# Minibinder design against a Fusobacterium EFTu/EF1A domain protein

The target was the translation elongation factor EFTu/EF1A C-terminal domain-containing protein from Fusobacterium.

Target sequence: MNYRDNKICIYVKIKFFEAKRMTKISFSAGNYRPHLVIKNDSEYLGVQFVDGEDFVFGKEILGIVQPIYTEAVDYSKLIQGAEFFILEGKNLVGEGVVIEKFETELC

Starting binder: SLLEELLAALAEAAARGDFRRIAFLLLRYLFESGAPRVTFRYVKRGGQIELTLIFFDADGNEEERRLYAEADDDEDDEVVDAEIREVEQ

Structure prediction before any mutation:
Amino acid sequence: MNYRDNKICIYVKIKFFEAKRMTKISFSAGNYRPHLVIKNDSEYLGVQFVDGEDFVFGKEILGIVQPIYTEAVDYSKLIQGAEFFILEGKNLVGEGVVIEKFETELC
Amino acid sequence: SLLEELLAALAEAAARGDFRRIAFLLLRYLFESGAPRVTFRYVKRGGQIELTLIFFDADGNEEERRLYAEADDDEDDEVVDAEIREVEQ
Repeated sequence: MNYRDNKICIYVKIKFFEAKRMTKISFSAGNYRPHLVIKNDSEYLGVQFVDGEDFVFGKEILGIVQPIYTEAVDYSKLIQGAEFFILEGKNLVGEGVVIEKFETELC
Repeated sequence: SLLEELLAALAEAAARGDFRRIAFLLLRYLFESGAPRVTFRYVKRGGQIELTLIFFDADGNEEERRLYAEADDDEDDEVVDAEIREVEQ
């Protein structure tokens, strides 16, 4: 019934730094849209978190993200092994690495 | 086994109609198993769910798995067909 177009989903390993946020994040709530910035790069890459492991500060966890602004922003640098910072505005809240890219209708 | 753990978690997600969770679980399994692709068909009818998965290996060989769950509610029958596959580069 709810058919959607194929979308790129990016499988990531991420860590959120302690004391950078007041509250934990619920990825499955579908309202967390930070920016990723590839290390040694300056371009802000807006993404939507889709789901992931239970949120824990200071620990590496797995997740999936989707590009938001595909019409205006080039996400091609998010390749396997690319390392990035996670930002909420100017607040550096975490870091991560791209594990793999998938294509699916489910996200 | 990795597959048995996946199927148990999928049954729970399917009962809730949680396709974001289904996507995450399948993506993780594909990466951990090395399988490049899975297709699935979700059928909810009268509060009963049948989820059929077809896993493809690198040579295109297929393995089918089916699971059944009781939905958390019996509203709205639904059929969802989807695919998850690796994207090179």

All structures and binding outcomes were predicted from modeled complexes, not measured.

## Step 1: A82I, E83S, I84L, Q89M

In binder strand 4, A82 touched target L106, E83 hydrogen-bonded to T104 and E105, and I84 lay against F102, T104 and L106. The binder's terminal Q89 grazed target I79, Q80 and K101.

The changed form was predicted to grip the target far less tightly. It could not be placed reliably, so contacts offered no explanation. The starting binder remained the parent sequence.

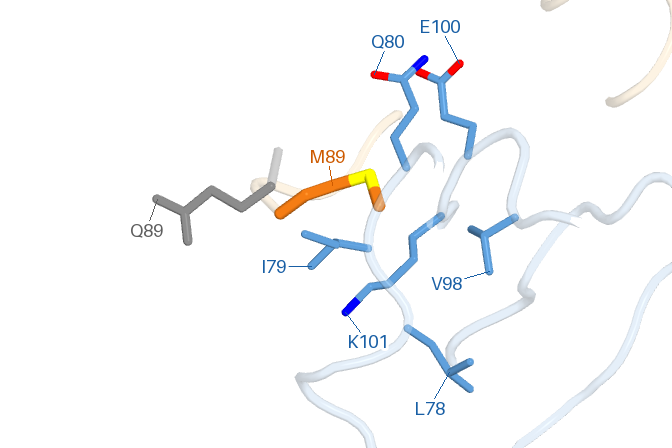
Q89M near target I79, Q80 and K101, with the old side chain gray, the new one orange and target residues blue. Each close-up shows one of several predicted models, with close polar atoms joined by dashes; a bond that most other predictions lack is treated as absent in the text.

## Step 2: R20G, R85T

Binder R20, in helix 2, rested on target V50. R85, in strand 4, made a salt bridge and a backbone hydrogen bond with target E103.

Introduced into this binder, the pair was neutral for predicted binding and was not kept. G20 only brushed the target, while T85 retained the backbone bond, suggesting that both arginine side chains were dispensable.

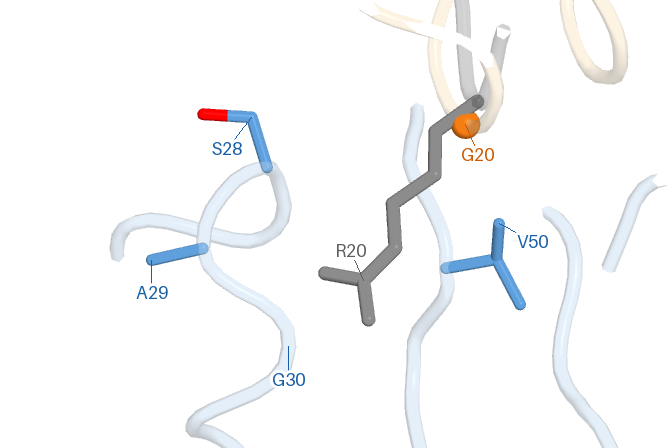
R20G near target S28, A29, G30 and V50.

## Step 3: A23D, F31W

In binder helix 2, A23 touched target L106, and F31 sat against Y11, I99 and E100.

I'd call this pair a heavy loser for predicted binding, and it was dropped. No reliable complex emerged. A charge beside leucine or an oversized ring could have been responsible.

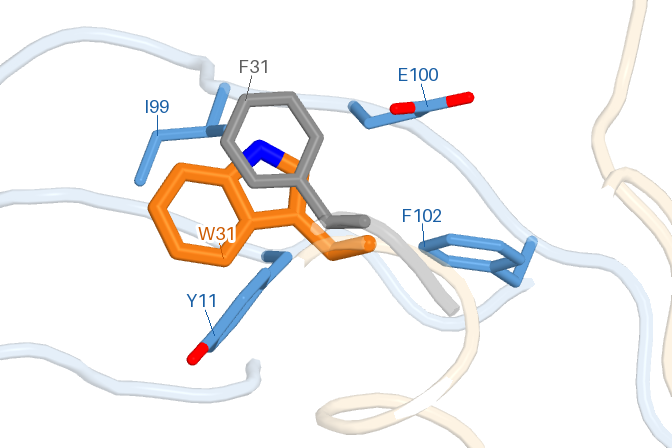
F31W near target Y11, I99, E100 and F102.

## Step 4: F31H, E86R

Binder F31 contacted target Y11, I99 and E100. E86, in strand 4, lay against target F102 and the like-charged E100.

Following these changes, the complex showed improved predicted binding, and this design became the parent sequence. H31 kept the old ring's neighbors and hydrogen-bonded to target E100, while R86 formed a salt bridge with it. Complementing that acid probably helped, though neither change was tested alone.

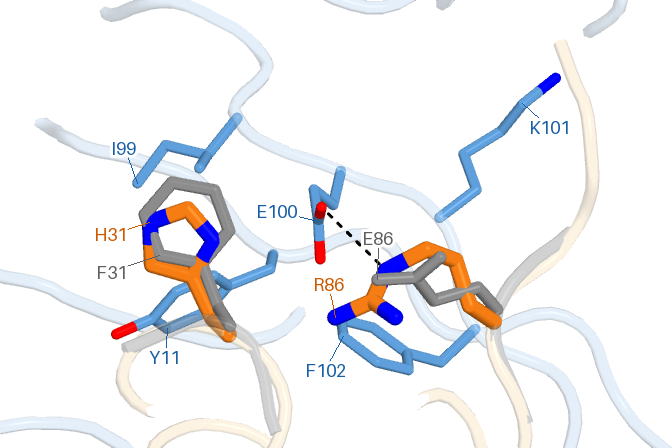
F31H and E86R near target Y11, I99, E100 and F102.

## Step 5: L30V, I84S

Binder L30, in helix 2, touched target F102, while I84 spanned F102, T104 and L106.

The L30V/I84S form was predicted to grip about as tightly, and the parent sequence stayed. V30 still reached target F102, and S84 hydrogen-bonded to T104, perhaps offsetting the lost hydrophobic contact.

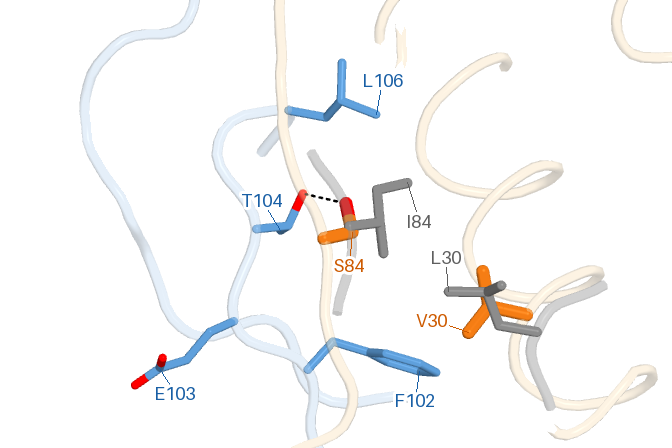
I84S and L30V near target F102, T104 and L106.

## Step 6: I84R, V87W

Binder I84 contacted target F102, T104 and L106. V87, in the following loop, lay along target K101 to E103 and shared a backbone hydrogen bond with K101.

Introduced together, these changes were a major setback for predicted binding and were discarded. No dependable binding mode was found. The larger side chains may have crowded the paired binder and target strands.

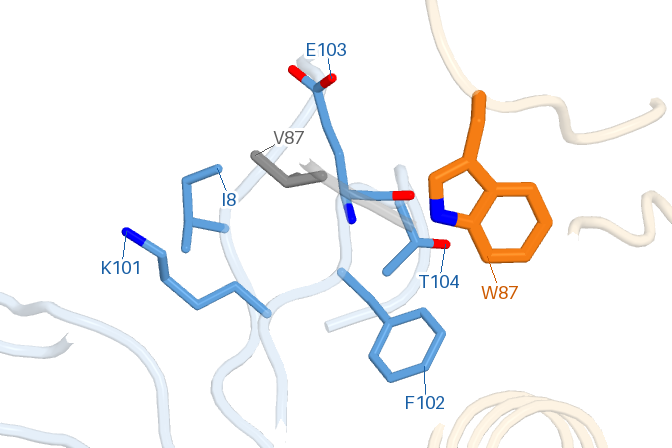
V87W laid onto the parent's pose, near target I8 and K101 to T104.

## Step 7: F24S, L27T, E83K, R85M

In binder helix 2, F24 covered target D51 to E53 and L62 to I64, while L27 touched Y11, I64 and F102. Binder E83 and R85 bonded along target E103 to E105.

I'd call this set a severe loser for modeled binding, and it was rejected. The binder shifted, with S24 scarcely reaching the target. T27 met target C9, I64 and F102, K83 formed a salt bridge with E105, and M85 kept the backbone bond. Losing the broad aromatic contact was a likely cost, although it was not isolated.

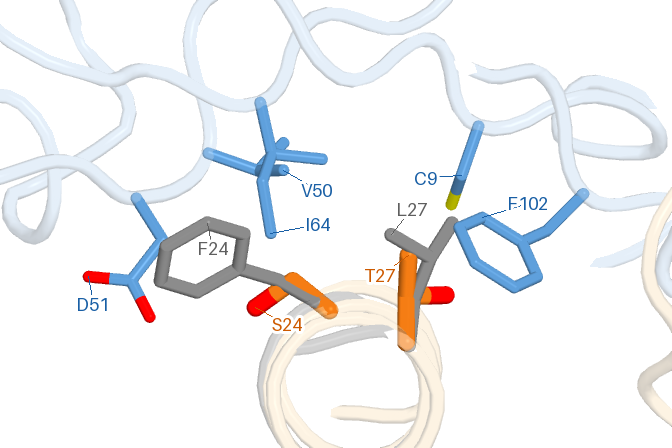
F24S and L27T near target C9, D51, I64 and F102, with the old binder laid onto the new pose.

## Step 8: R21N, R28W, D81Q, A82S

In binder helix 2, R21 formed a salt bridge with target D51 and hydrogen-bonded to the G52 backbone, while R28 touched Y11. In strand 4, D81 had no stable contact and A82 met target L106.

Following these changes, the complex showed greatly impaired predicted binding, so none was kept. N21 lost hold of the target, Q81 grazed target E105, and S82 stayed on L106. W28 gained contacts, including a hydrogen bond to target D51, but these apparently could not replace the R21 anchor.

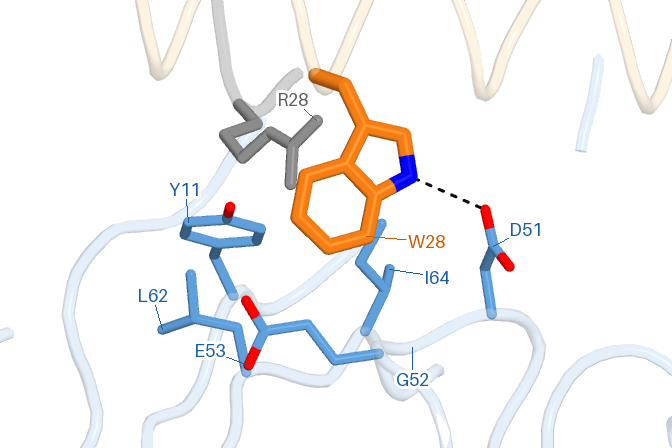
R28W near target Y11, D51, G52, L62 and I64.

## Step 9: R20G, V80I, I84V, R85T

Binder R20 touched target V50. In strand 4, V80 grazed target L106, I84 met F102, T104 and L106, and R85 paired with E103.

This form was expected to grip about as tightly and was not adopted. G20 made only glancing contact, I80 had no stable partner, V84 retained target F102 and T104, and T85 kept the backbone bond. Preserving the strand pairing seemed to be enough.

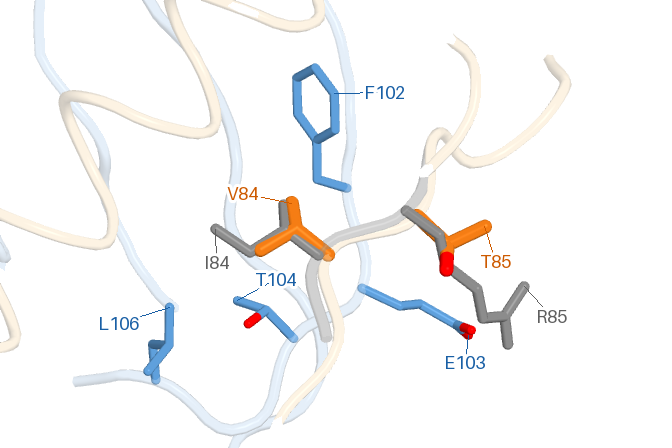
I84V and R85T near target F102, E103, T104 and L106.

## Step 10: I84Q, R86D

Binder I84 rested on target F102, T104 and L106, while R86 touched F102 and formed a salt bridge with E100.

Introduced into the parent sequence, the pair was a large setback for predicted binding and was dropped. No trustworthy complex was obtained. D86 may have repelled target E100, but the starting binder had docked with an acid there, so aspartate's shorter reach or Q84 may also have mattered.

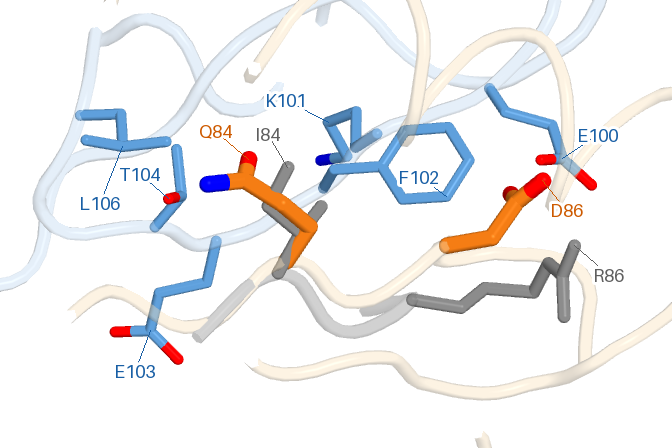
I84Q and R86D laid onto the parent's pose, near target E100, F102, T104 and L106.

## Step 11: R21E, D81E

Binder R21 held target D51 and G52, whereas D81 had no stable partner.

I'd call the pair a big loser for predicted binding, and the parent sequence stood. Neither glutamate engaged the target, and binder F24 lost contact with target E53 and L62. Reversing the charge that faced target D51 was the likeliest cause.

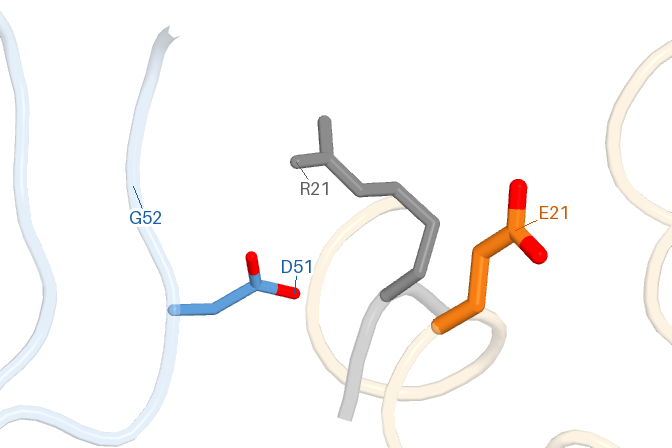
R21E near target D51 and G52.

## Step 12: I84Y, R86N

Binder I84 touched target F102, T104 and L106, and R86 engaged E100 and F102.

Following these changes, the complex showed essentially unchanged predicted binding, and neither was retained. Y84 touched only target T104, and N86 only F102. The salt bridge to E100 therefore seemed dispensable, although new hydrogen bonds from binder R20 to target Y3 and F49 may have compensated.

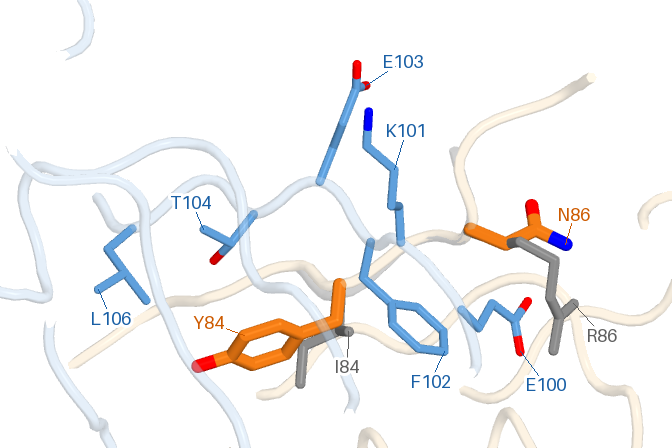
I84Y and R86N near target E100, F102 and T104.

## Step 13: R20A, R85T

Binder R20 leaned on target V50, and R85 bound E103 through both backbone and side chain.

The R20A/R85T form was modeled to grip about as tightly and was set aside. A20 skimmed the target and T85 preserved the backbone bond, again suggesting that these arginines added little.

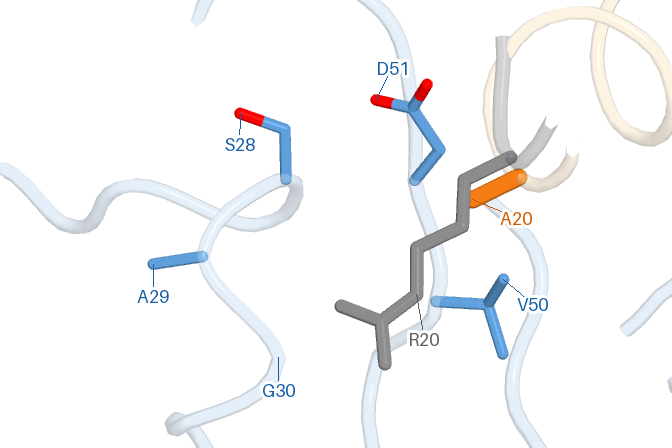
R20A near target A29, V50 and D51.

## Step 14: R20N, I84V, R85T, V87I

Binder R20 touched target V50, I84 met F102, T104 and L106, R85 paired with E103, and V87 lay along K101 to E103.

Introduced together, these changes were an improvement for predicted binding, and all entered the parent sequence. N20 stayed on target V50, V84 kept F102 and T104, and T85 held its backbone bond. I87 preserved the valine's contacts and also reached target I8.

Since I84V and R85T had been part of a neutral set in step 9, the extra hydrophobic reach of I87 was a plausible explanation. A contribution from N20 could not be excluded.

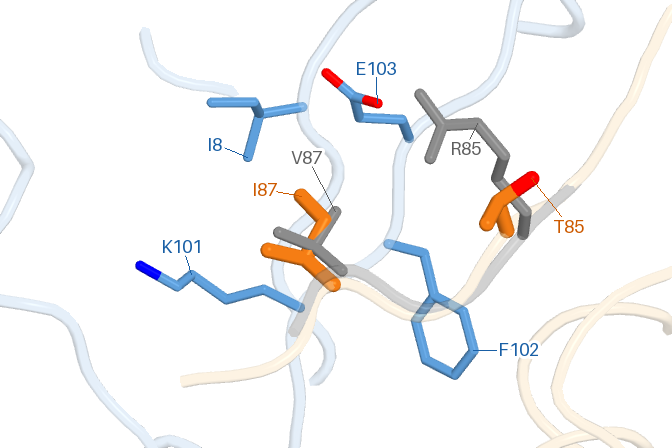
V87I and R85T near target I8 and K101 to E103.

## Step 15: R28I, H31W, E83R, V84I

Binder R28 touched target Y11, and H31 met Y11 and I99 while hydrogen-bonding to E100. Binder E83 bonded to target T104 and E105, and V84 touched F102 and T104.

I'd call this set a substantial loser for computed binding, and it was discarded. I28, W31 and I84 kept their predecessors' neighbors, and R83 gained a salt bridge with target E105. However, W31 lacked the hydrogen bond to E100, and binder A23 and F40 came off target L106. Either loss may have contributed.

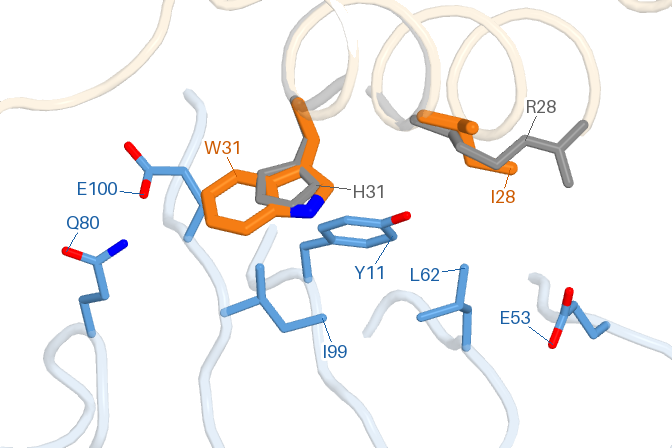
H31W and R28I near target Y11, I99 and E100.

## Step 16: R21E, R86H

Binder R21 formed a salt bridge with target D51 and bonded to G52, while R86 paired with E100 and touched F102.

Following these changes, the complex showed sharply impaired predicted binding, and both were rejected. The binder's placement was uncertain. As in step 11, repulsion between E21 and target D51 was a likely cause.

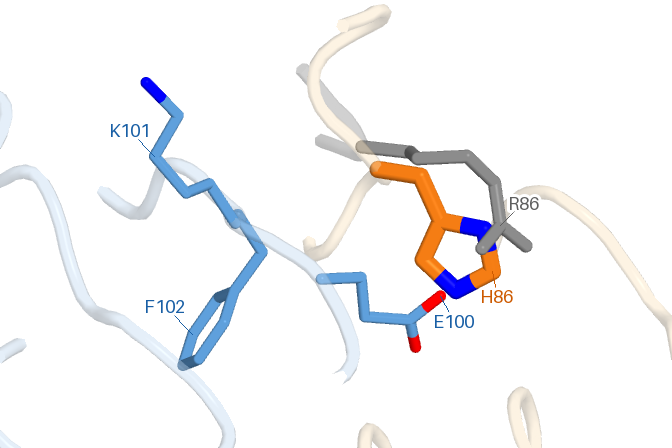
R86H near target E100, K101 and F102.

## Step 17: Q48R, E83T

Binder Q48, in strand 2, had no lasting target contact. E83 made backbone hydrogen bonds with target T104 and E105.

The Q48R/E83T form was predicted to grip about as tightly, leaving the parent sequence in place. R48 found no partner, and T83 kept the backbone bonds, which evidently did not require glutamate.

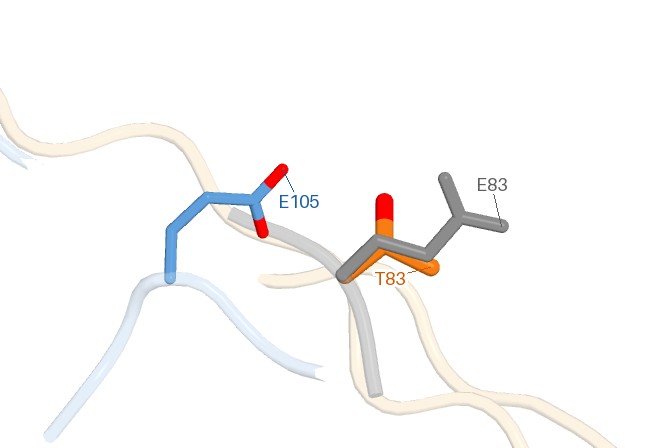
E83T near target E105.

## What the predictions favored

The best design came from step 14 and was predicted to bind far better than the start. It carried R20N, F31H, I84V, R85T, E86R and V87I.

Final binder: SLLEELLAALAEAAARGDFNRIAFLLLRYLHESGAPRVTFRYVKRGGQIELTLIFFDADGNEEERRLYAEADDDEDDEVVDAEVTRIEQ

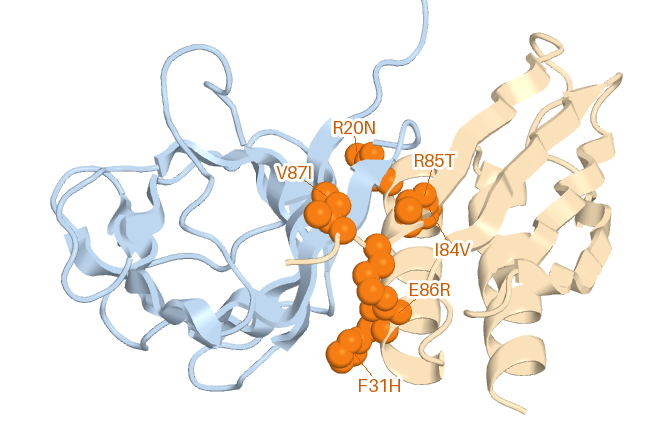
The final complex, with the target pale blue, the binder pale orange and side chains that differ from the start as orange spheres.

On binder helix 2, the predictions favored arginine at 21 facing target D51, a broad hydrophobic ring at 24 over L62 to I64, and leucine at 27 against I64 and F102. Histidine at 31 with arginine at 86 suited target E100, though asparagine at 86 was tolerated in one combination. Binder A23, F40 and A82 gave target L106 a nonpolar surface.

Along strand 4 and the following loop, the models favored backbone hydrogen bonding to target K101 to E105, with isoleucine at 87 reaching target I8. Binder positions 20 and 84 accepted varied side chains, and 83 and 85 accepted threonine.

The warnings all came from combined changes, so individual blame remained uncertain. The predictions argued most consistently against replacing binder R21. They also disfavored designs with serine at 24, aspartate at 23 or 86, or tryptophan at 31 or 87, and a new salt bridge to target E105 did not rescue designs that lost packing elsewhere.